User: What surface does this 89-residue minibinder cover on its target, a 4Fe-4S dicluster domain-containing protein from a Candidatus Bathyarchaeota archaeon?

Target: MGGGFKPYVNIDRCKGCSICVDVCPVKIFKISTSPNSRGYYYTTIVGGGCVGCRLCEYMCPDFAVYVVEDNL

Starting binder: SMEKKMIIIMVKGFKKNVKYEKKEIKKLKDNPKRMKEAEKILKKIEKMVKEADKLAKEVVKTGDKKLMKKVMMMFEKIIMELHKLSDLL

Predicted structure:
Amino acid sequence: MGGGFKPYVNIDRCKGCSICVDVCPVKIFKISTSPNSRGYYYTTIVGGGCVGCRLCEYMCPDFAVYVVEDNL
Amino acid sequence: SMEKKMIIIMVKGFKKNVKYEKKEIKKLKDNPKRMKEAEKILKKIEKMVKEADKLAKEVVKTGDKKLMKKVMMMFEKIIMELHKLSDLL
Repeated sequence: MGGGFKPYVNIDRCKGCSICVDVCPVKIFKISTSPNSRGYYYTTIVGGGCVGCRLCEYMCPDFAVYVVEDNL
Repeated sequence: SMEKKMIIIMVKGFKKNVKYEKKEIKKLKDNPKRMKEAEKILKKIEKMVKEADKLAKEVVKTGDKKLMKKVMMMFEKIIMELHKLSDLL
């Protein structure tokens, strides 16, 4: 039950390219409907079940999305 | 295979990233030295993505494991150059 991987988004870094939405195999990301303080629509997390592939982290051009392993 | 699917996804992602970064570089118009530096890095990235795309298609066709390792190494180099570009933006 516990353990696994959890995605996070630094909203202030995200500029809304949507690459993470496209590459996620479990489709847990969605672009926001309201902009951040810099005027960008940004990535939100709308689901669970991250599988730890880290594709979103690797491909984020803004270093806004990252994955953390739980149960340390 | 899952590995072939992941390579296809990564190439598509890098192509989208190149288009995205072209737009982001235009935001440096008030700093022409920095803009020129960023354009140089992006041009290098574009060449690497074109080569990786070519090799990725061959990996998908043949399943060649040595070629797959080469493509993955090219992806890491592309990521490193994207990090350098991000430092300018």

Advisor: It covers a largely nonpolar patch, including target I19, V23, L55, M59, P61 and F63, along with the charged K15, D22 and D62. Binder helix 1 makes most contacts, helped by helix 3. Every structure and outcome here is computed, with nothing measured.

User: Take each step against the best design so far. How does the binder swap K16I change affinity?

Advisor: Probably lowers it. In helix 1, K16 lies against target I19 and forms a salt bridge with target D22. Isoleucine cannot pair charges, and no reliable bound arrangement emerges.

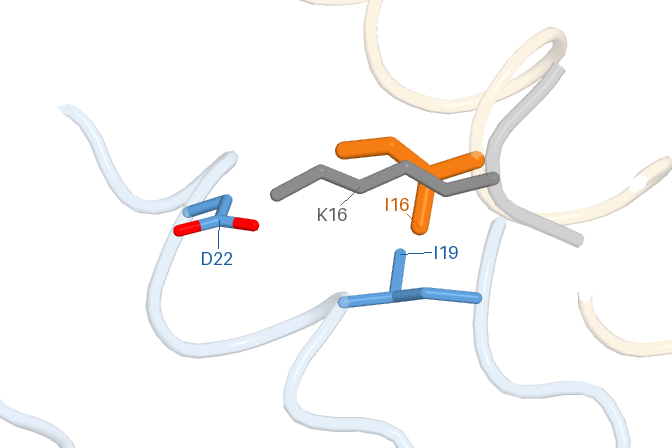
K16I, with the old side chain gray, the new one orange, and target I19 and D22 blue. In every panel, a dashed line is a polar contact in that particular model; the description keeps to bonds found in a majority of the models.

User: Does K16F reduce binding?

Advisor: Yes, predicted binding falls sharply. Phenylalanine also gives up the salt bridge, and its ring may fit poorly, though the binder's placement is uncertain.

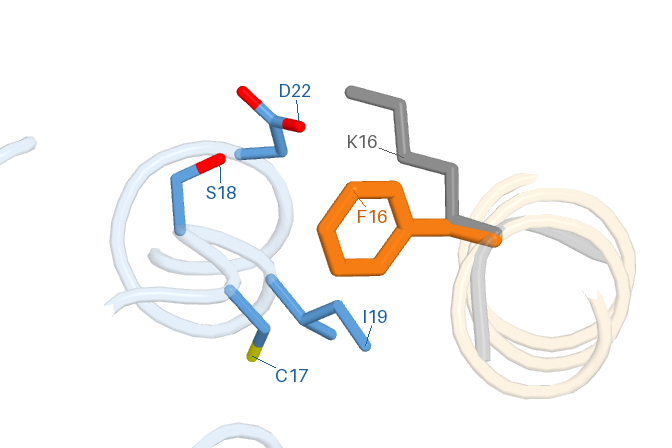
K16F, overlaid on the earlier pose, near target I19 and D22.

User: Would I9V with N17K compromise the binder's hold?

Advisor: Yes, likely severely. In helix 1, I9 touches target V23, while N17 meets target I19 and P61 and hydrogen-bonds to the target's M59 backbone. The variant has no dependable pose, and either swap could be responsible.

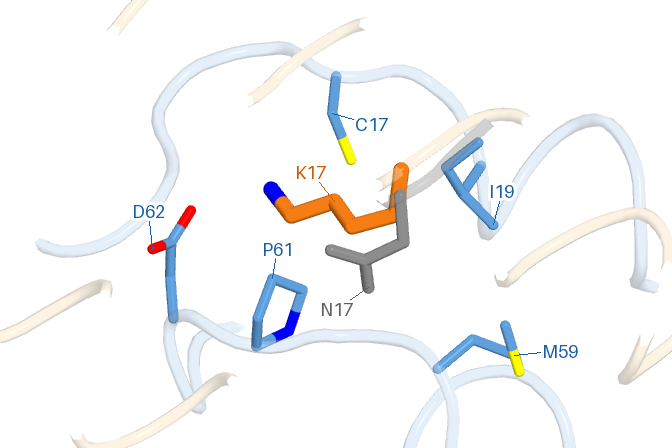
N17K near target I19, M59 and P61.

User: Claim: K40R makes a better binder. Agree or disagree?

Advisor: Disagree; it is predicted to be about equal, so K40 stays. Neither side chain at this helix 2 position steadily touches the target, although binder I79 gains contact with target Y58.

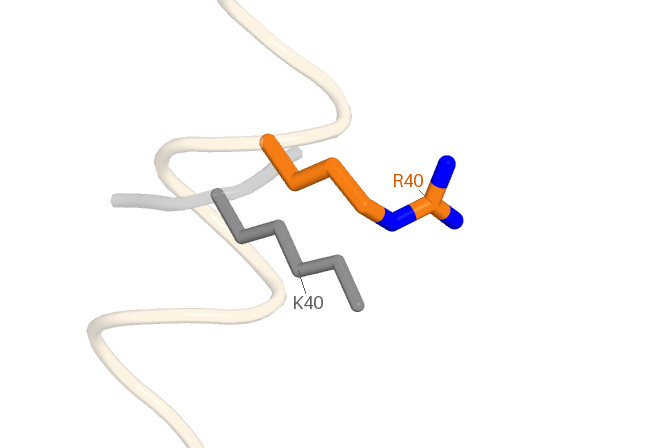
K40R, with no target residue close enough to draw.

User: How do F14I and K27R change affinity?

Advisor: They probably leave it unchanged, and neither is kept. In helix 1, F14 rests on target M59, which isoleucine only grazes. R27 preserves lysine's hydrogen bond to target Y40 but sits near the like charge of target K15.

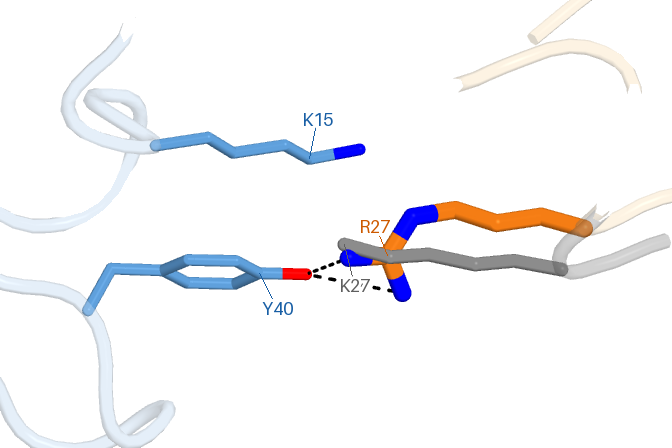
K27R near target K15 and Y40.

User: Does Y20L with K27R reduce binding?

Advisor: Yes, modelled binding drops, and the pose becomes uncertain. Y20, in helix 1, contacts target K15, C17, P61 and D62, hydrogen-bonding to the last. Leucine lacks both ring and hydroxyl, making it the likelier cause, though it is not tested alone.

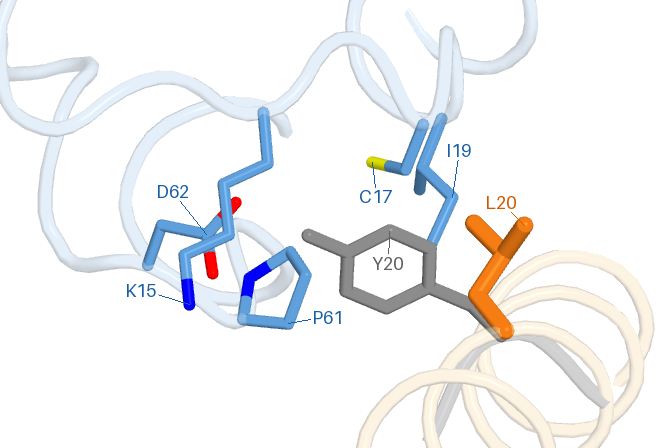
Y20L, overlaid on the earlier pose, near target C17, P61 and D62.

User: Would M10K with Y20I loosen the hold?

Advisor: Yes, probably by a lot, with no convincing pose left. M10, in helix 1, lies on target L55 and M59, a greasy surface ill suited to a charge. Tyrosine's hydrogen bond goes too, so both swaps may hurt.

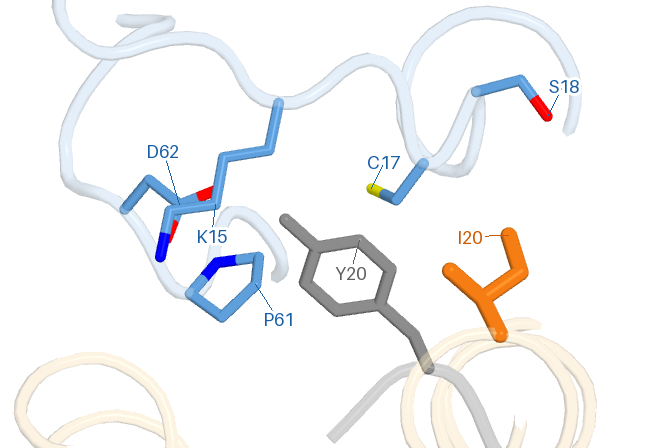
Y20I near target C17, P61 and D62.

User: Suppose I claim that K16L with K47R binds better. Do you agree?

Advisor: Yes, it is predicted to, and becomes the best design so far. L16 trades the salt bridge for packing against target I19 and D22, while position 47 in helix 2 still makes no steady contact. Binder I9 also reaches target L55, and binder I79 target Y58. Since isoleucine and phenylalanine fare poorly at 16, leucine's shape may matter, but its effect is not separated from K47R.

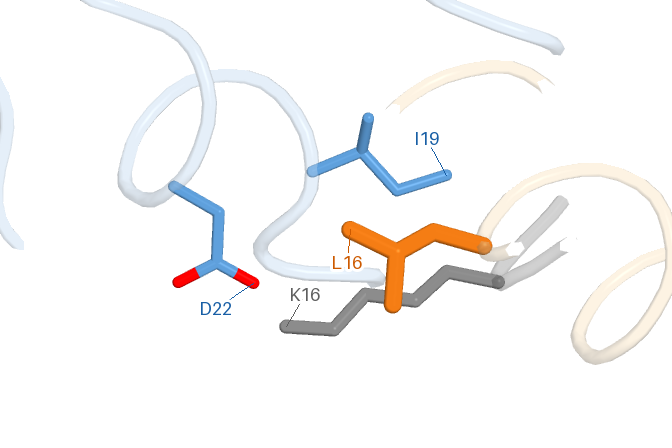
K16L near target I19 and D22.

User: What do I79R and S86T do to affinity?

Advisor: They probably raise it, and both helix 3 swaps carry forward. R79 keeps isoleucine's packing against target Y58 and adds a hydrogen bond to its backbone. T86 retains serine's bond to the target's P61 backbone. Binder M10, F14 and E76 also engage target Y58, which may contribute.

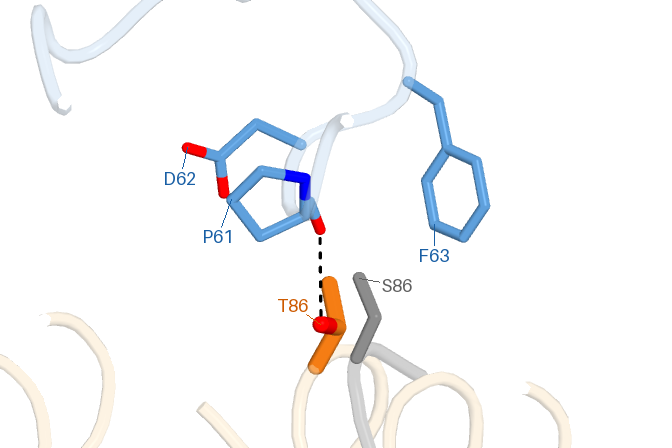
S86T near target P61, D62 and F63.

User: Does M10Y with E24S weaken binding?

Advisor: Yes, a large loss is predicted. Y10 keeps methionine's contacts with target L55, Y58 and M59, but S24, in helix 1, loses glutamate's salt bridge to target K15. Binder Y20 also loses its bond to target D62 and its packing against target P61. These losses plausibly outweigh the contacts gained elsewhere.

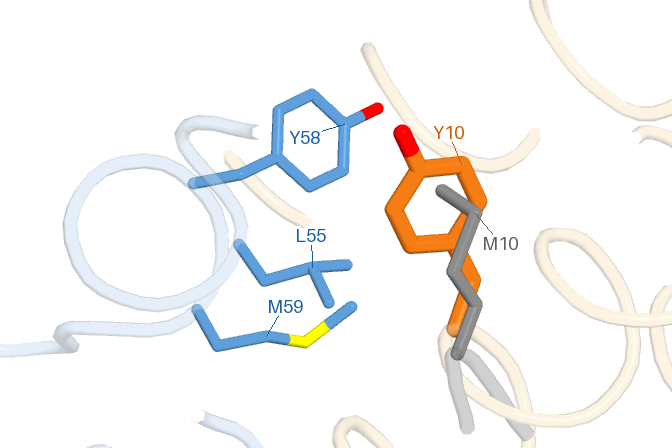
M10Y near target L55, Y58 and M59.

User: Would M6S, F14Y, L16Y and R79L together compromise the hold?

Advisor: Yes, likely badly, and the binder cannot be placed reliably. Serine is probably too small to replace helix 1's M6 against target L55, and leucine cannot make arginine's bond to target Y58. The tyrosines add bulk and polarity at packing sites. No single cause stands out.

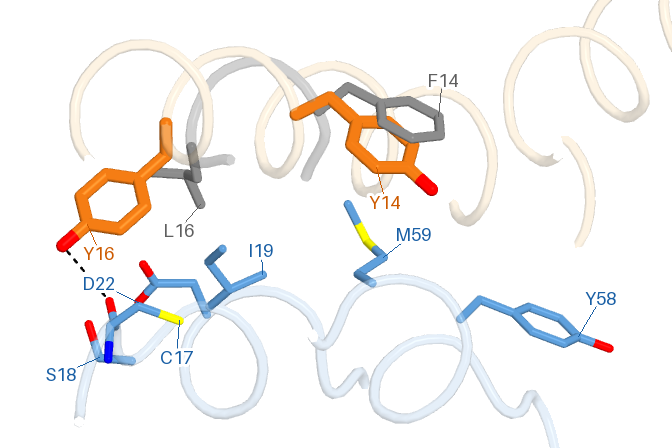
L16Y and F14Y near target I19, D22, Y58 and M59.

User: Claim: L89N improves binding. Agree or disagree?

Advisor: Agree, as a prediction, and it is kept. Leucine at the binder's tail has no steady target contact, and asparagine only brushes target K15. The contacts do not explain the gain.

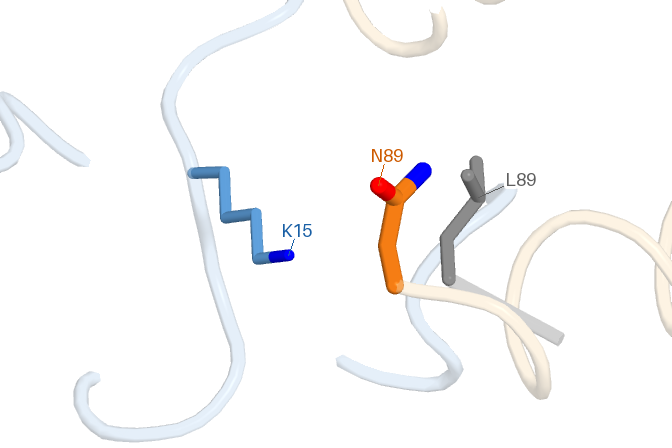
L89N near target K15.

User: How does affinity respond to I9V, F14R, L16F and N89A?

Advisor: It probably falls steeply. V9 loses target L55 and F16 loses target D22, while A89 still skims target K15. R14 hydrogen-bonds to the backbone of target Y58 and M59, residues that phenylalanine packs against, but binder N17 loses its own bond to M59. The new bonds apparently fail to compensate.

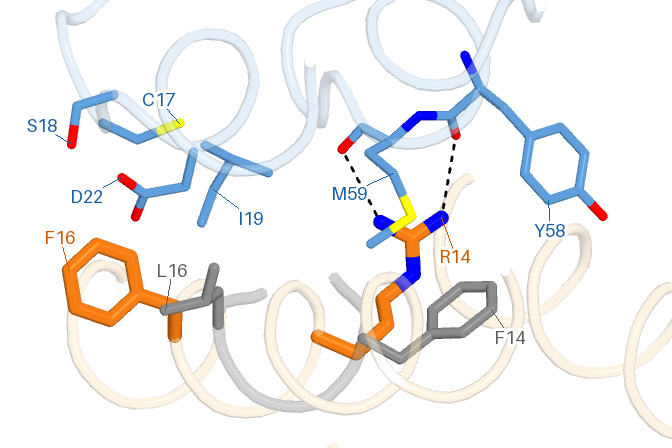
F14R and L16F near target I19, D22, Y58 and M59.

User: Do M10F, Y20L, E24L and R79K reduce binding?

Advisor: Yes, computed binding is far weaker, with no trustworthy pose. The leucines cannot supply the hydrogen bond to target D62 or the salt bridge to target K15. The other swaps alter side chains lying against target Y58 and may add to the damage.

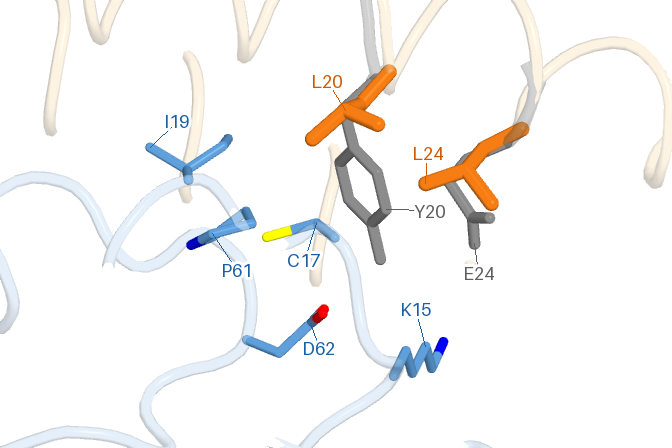
Y20L and E24L, overlaid on the earlier pose, near target K15, P61 and D62.

User: Would I9M with E76D weaken the hold?

Advisor: Yes, it likely would. M9 still meets target V23 and L55, and D76 in helix 3 still hydrogen-bonds to target Y58, so the contacts leave the decline unexplained.

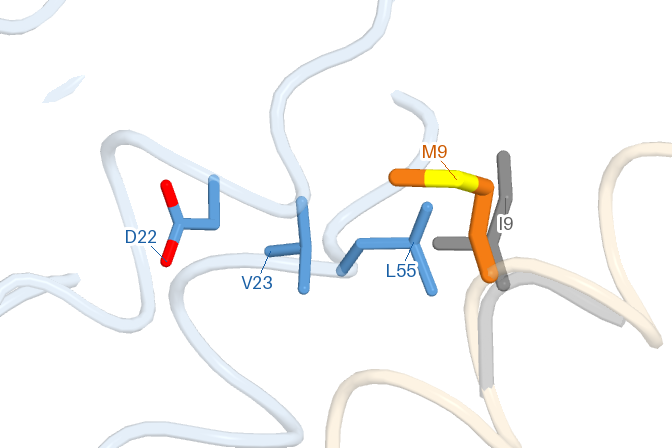
I9M near target D22, V23 and L55.

User: Would you agree that L16I with E21T makes a better binder?

Advisor: No, it is expected to bind far worse. I16 keeps target I19 but loses target D22, and position 21 in helix 1 gives up a faint touch on target P61. Isoleucine's branching near the backbone may fit poorly at 16, consistent with the K16I step.

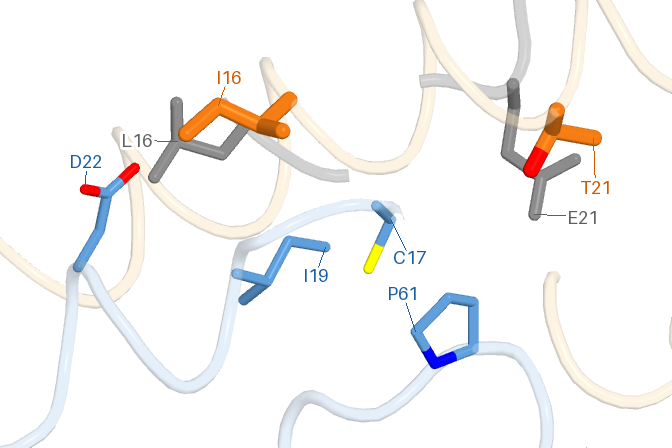
L16I and E21T near target I19, D22 and P61.

User: How do E21H, R79I, K84M and T86A change affinity?

Advisor: They probably raise it, and all are kept. I79 and A86 give up hydrogen bonds to the target backbone, but I79 still lies against target Y58, and A86 fits against target P61 and F63. Position 21 still grazes target P61, and 84 in helix 3 has no steady contact either way.

Binder H83 now bonds to the target's Y58 backbone, and binder D87 meets target F63. That may offset the contacts binder M10, F14 and E76 lose with target Y58, but no single swap can be credited.

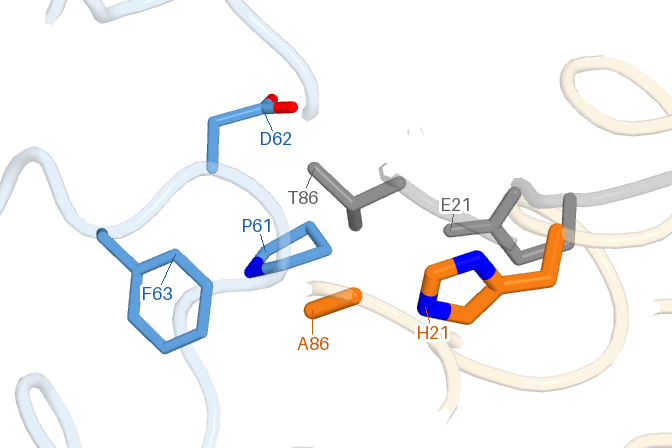
T86A and E21H near target P61, D62 and F63.

User: Which design is best overall?

Advisor: That one, predicted to bind far better than the start, with a confidently modelled interface. Its net swaps are K16L, E21H, K47R, K84M, S86A and L89N.

Final binder: SMEKKMIIIMVKGFKLNVKYHKKEIKKLKDNPKRMKEAEKILKKIERMVKEADKLAKEVVKTGDKKLMKKVMMMFEKIIMELHMLADLN

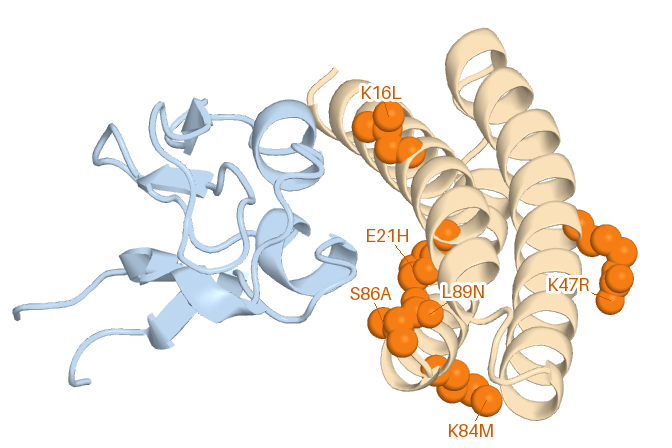
The final complex, with the target pale blue, the binder pale orange and side chains that differ from the start as orange spheres.

User: What does this target want from a binder?

Advisor: The predictions favor nonpolar side chains along helix 1: M6, I9, M10 and F14 over target V23, L55 and M59, and leucine at 16 against target I19 and D22. Polar partners follow, with N17 bonding to the target's M59 backbone, Y20 to target D62, and E24 pairing with target K15. On helix 3, they favor I79 and H83 at target Y58, and a small A86 against target P61 and F63.

They disfavor isoleucine or aromatic rings at binder position 16, and combinations that replace binder M10, N17, Y20 or E24. Most swaps come in groups, so preferences at individual positions remain largely inferences.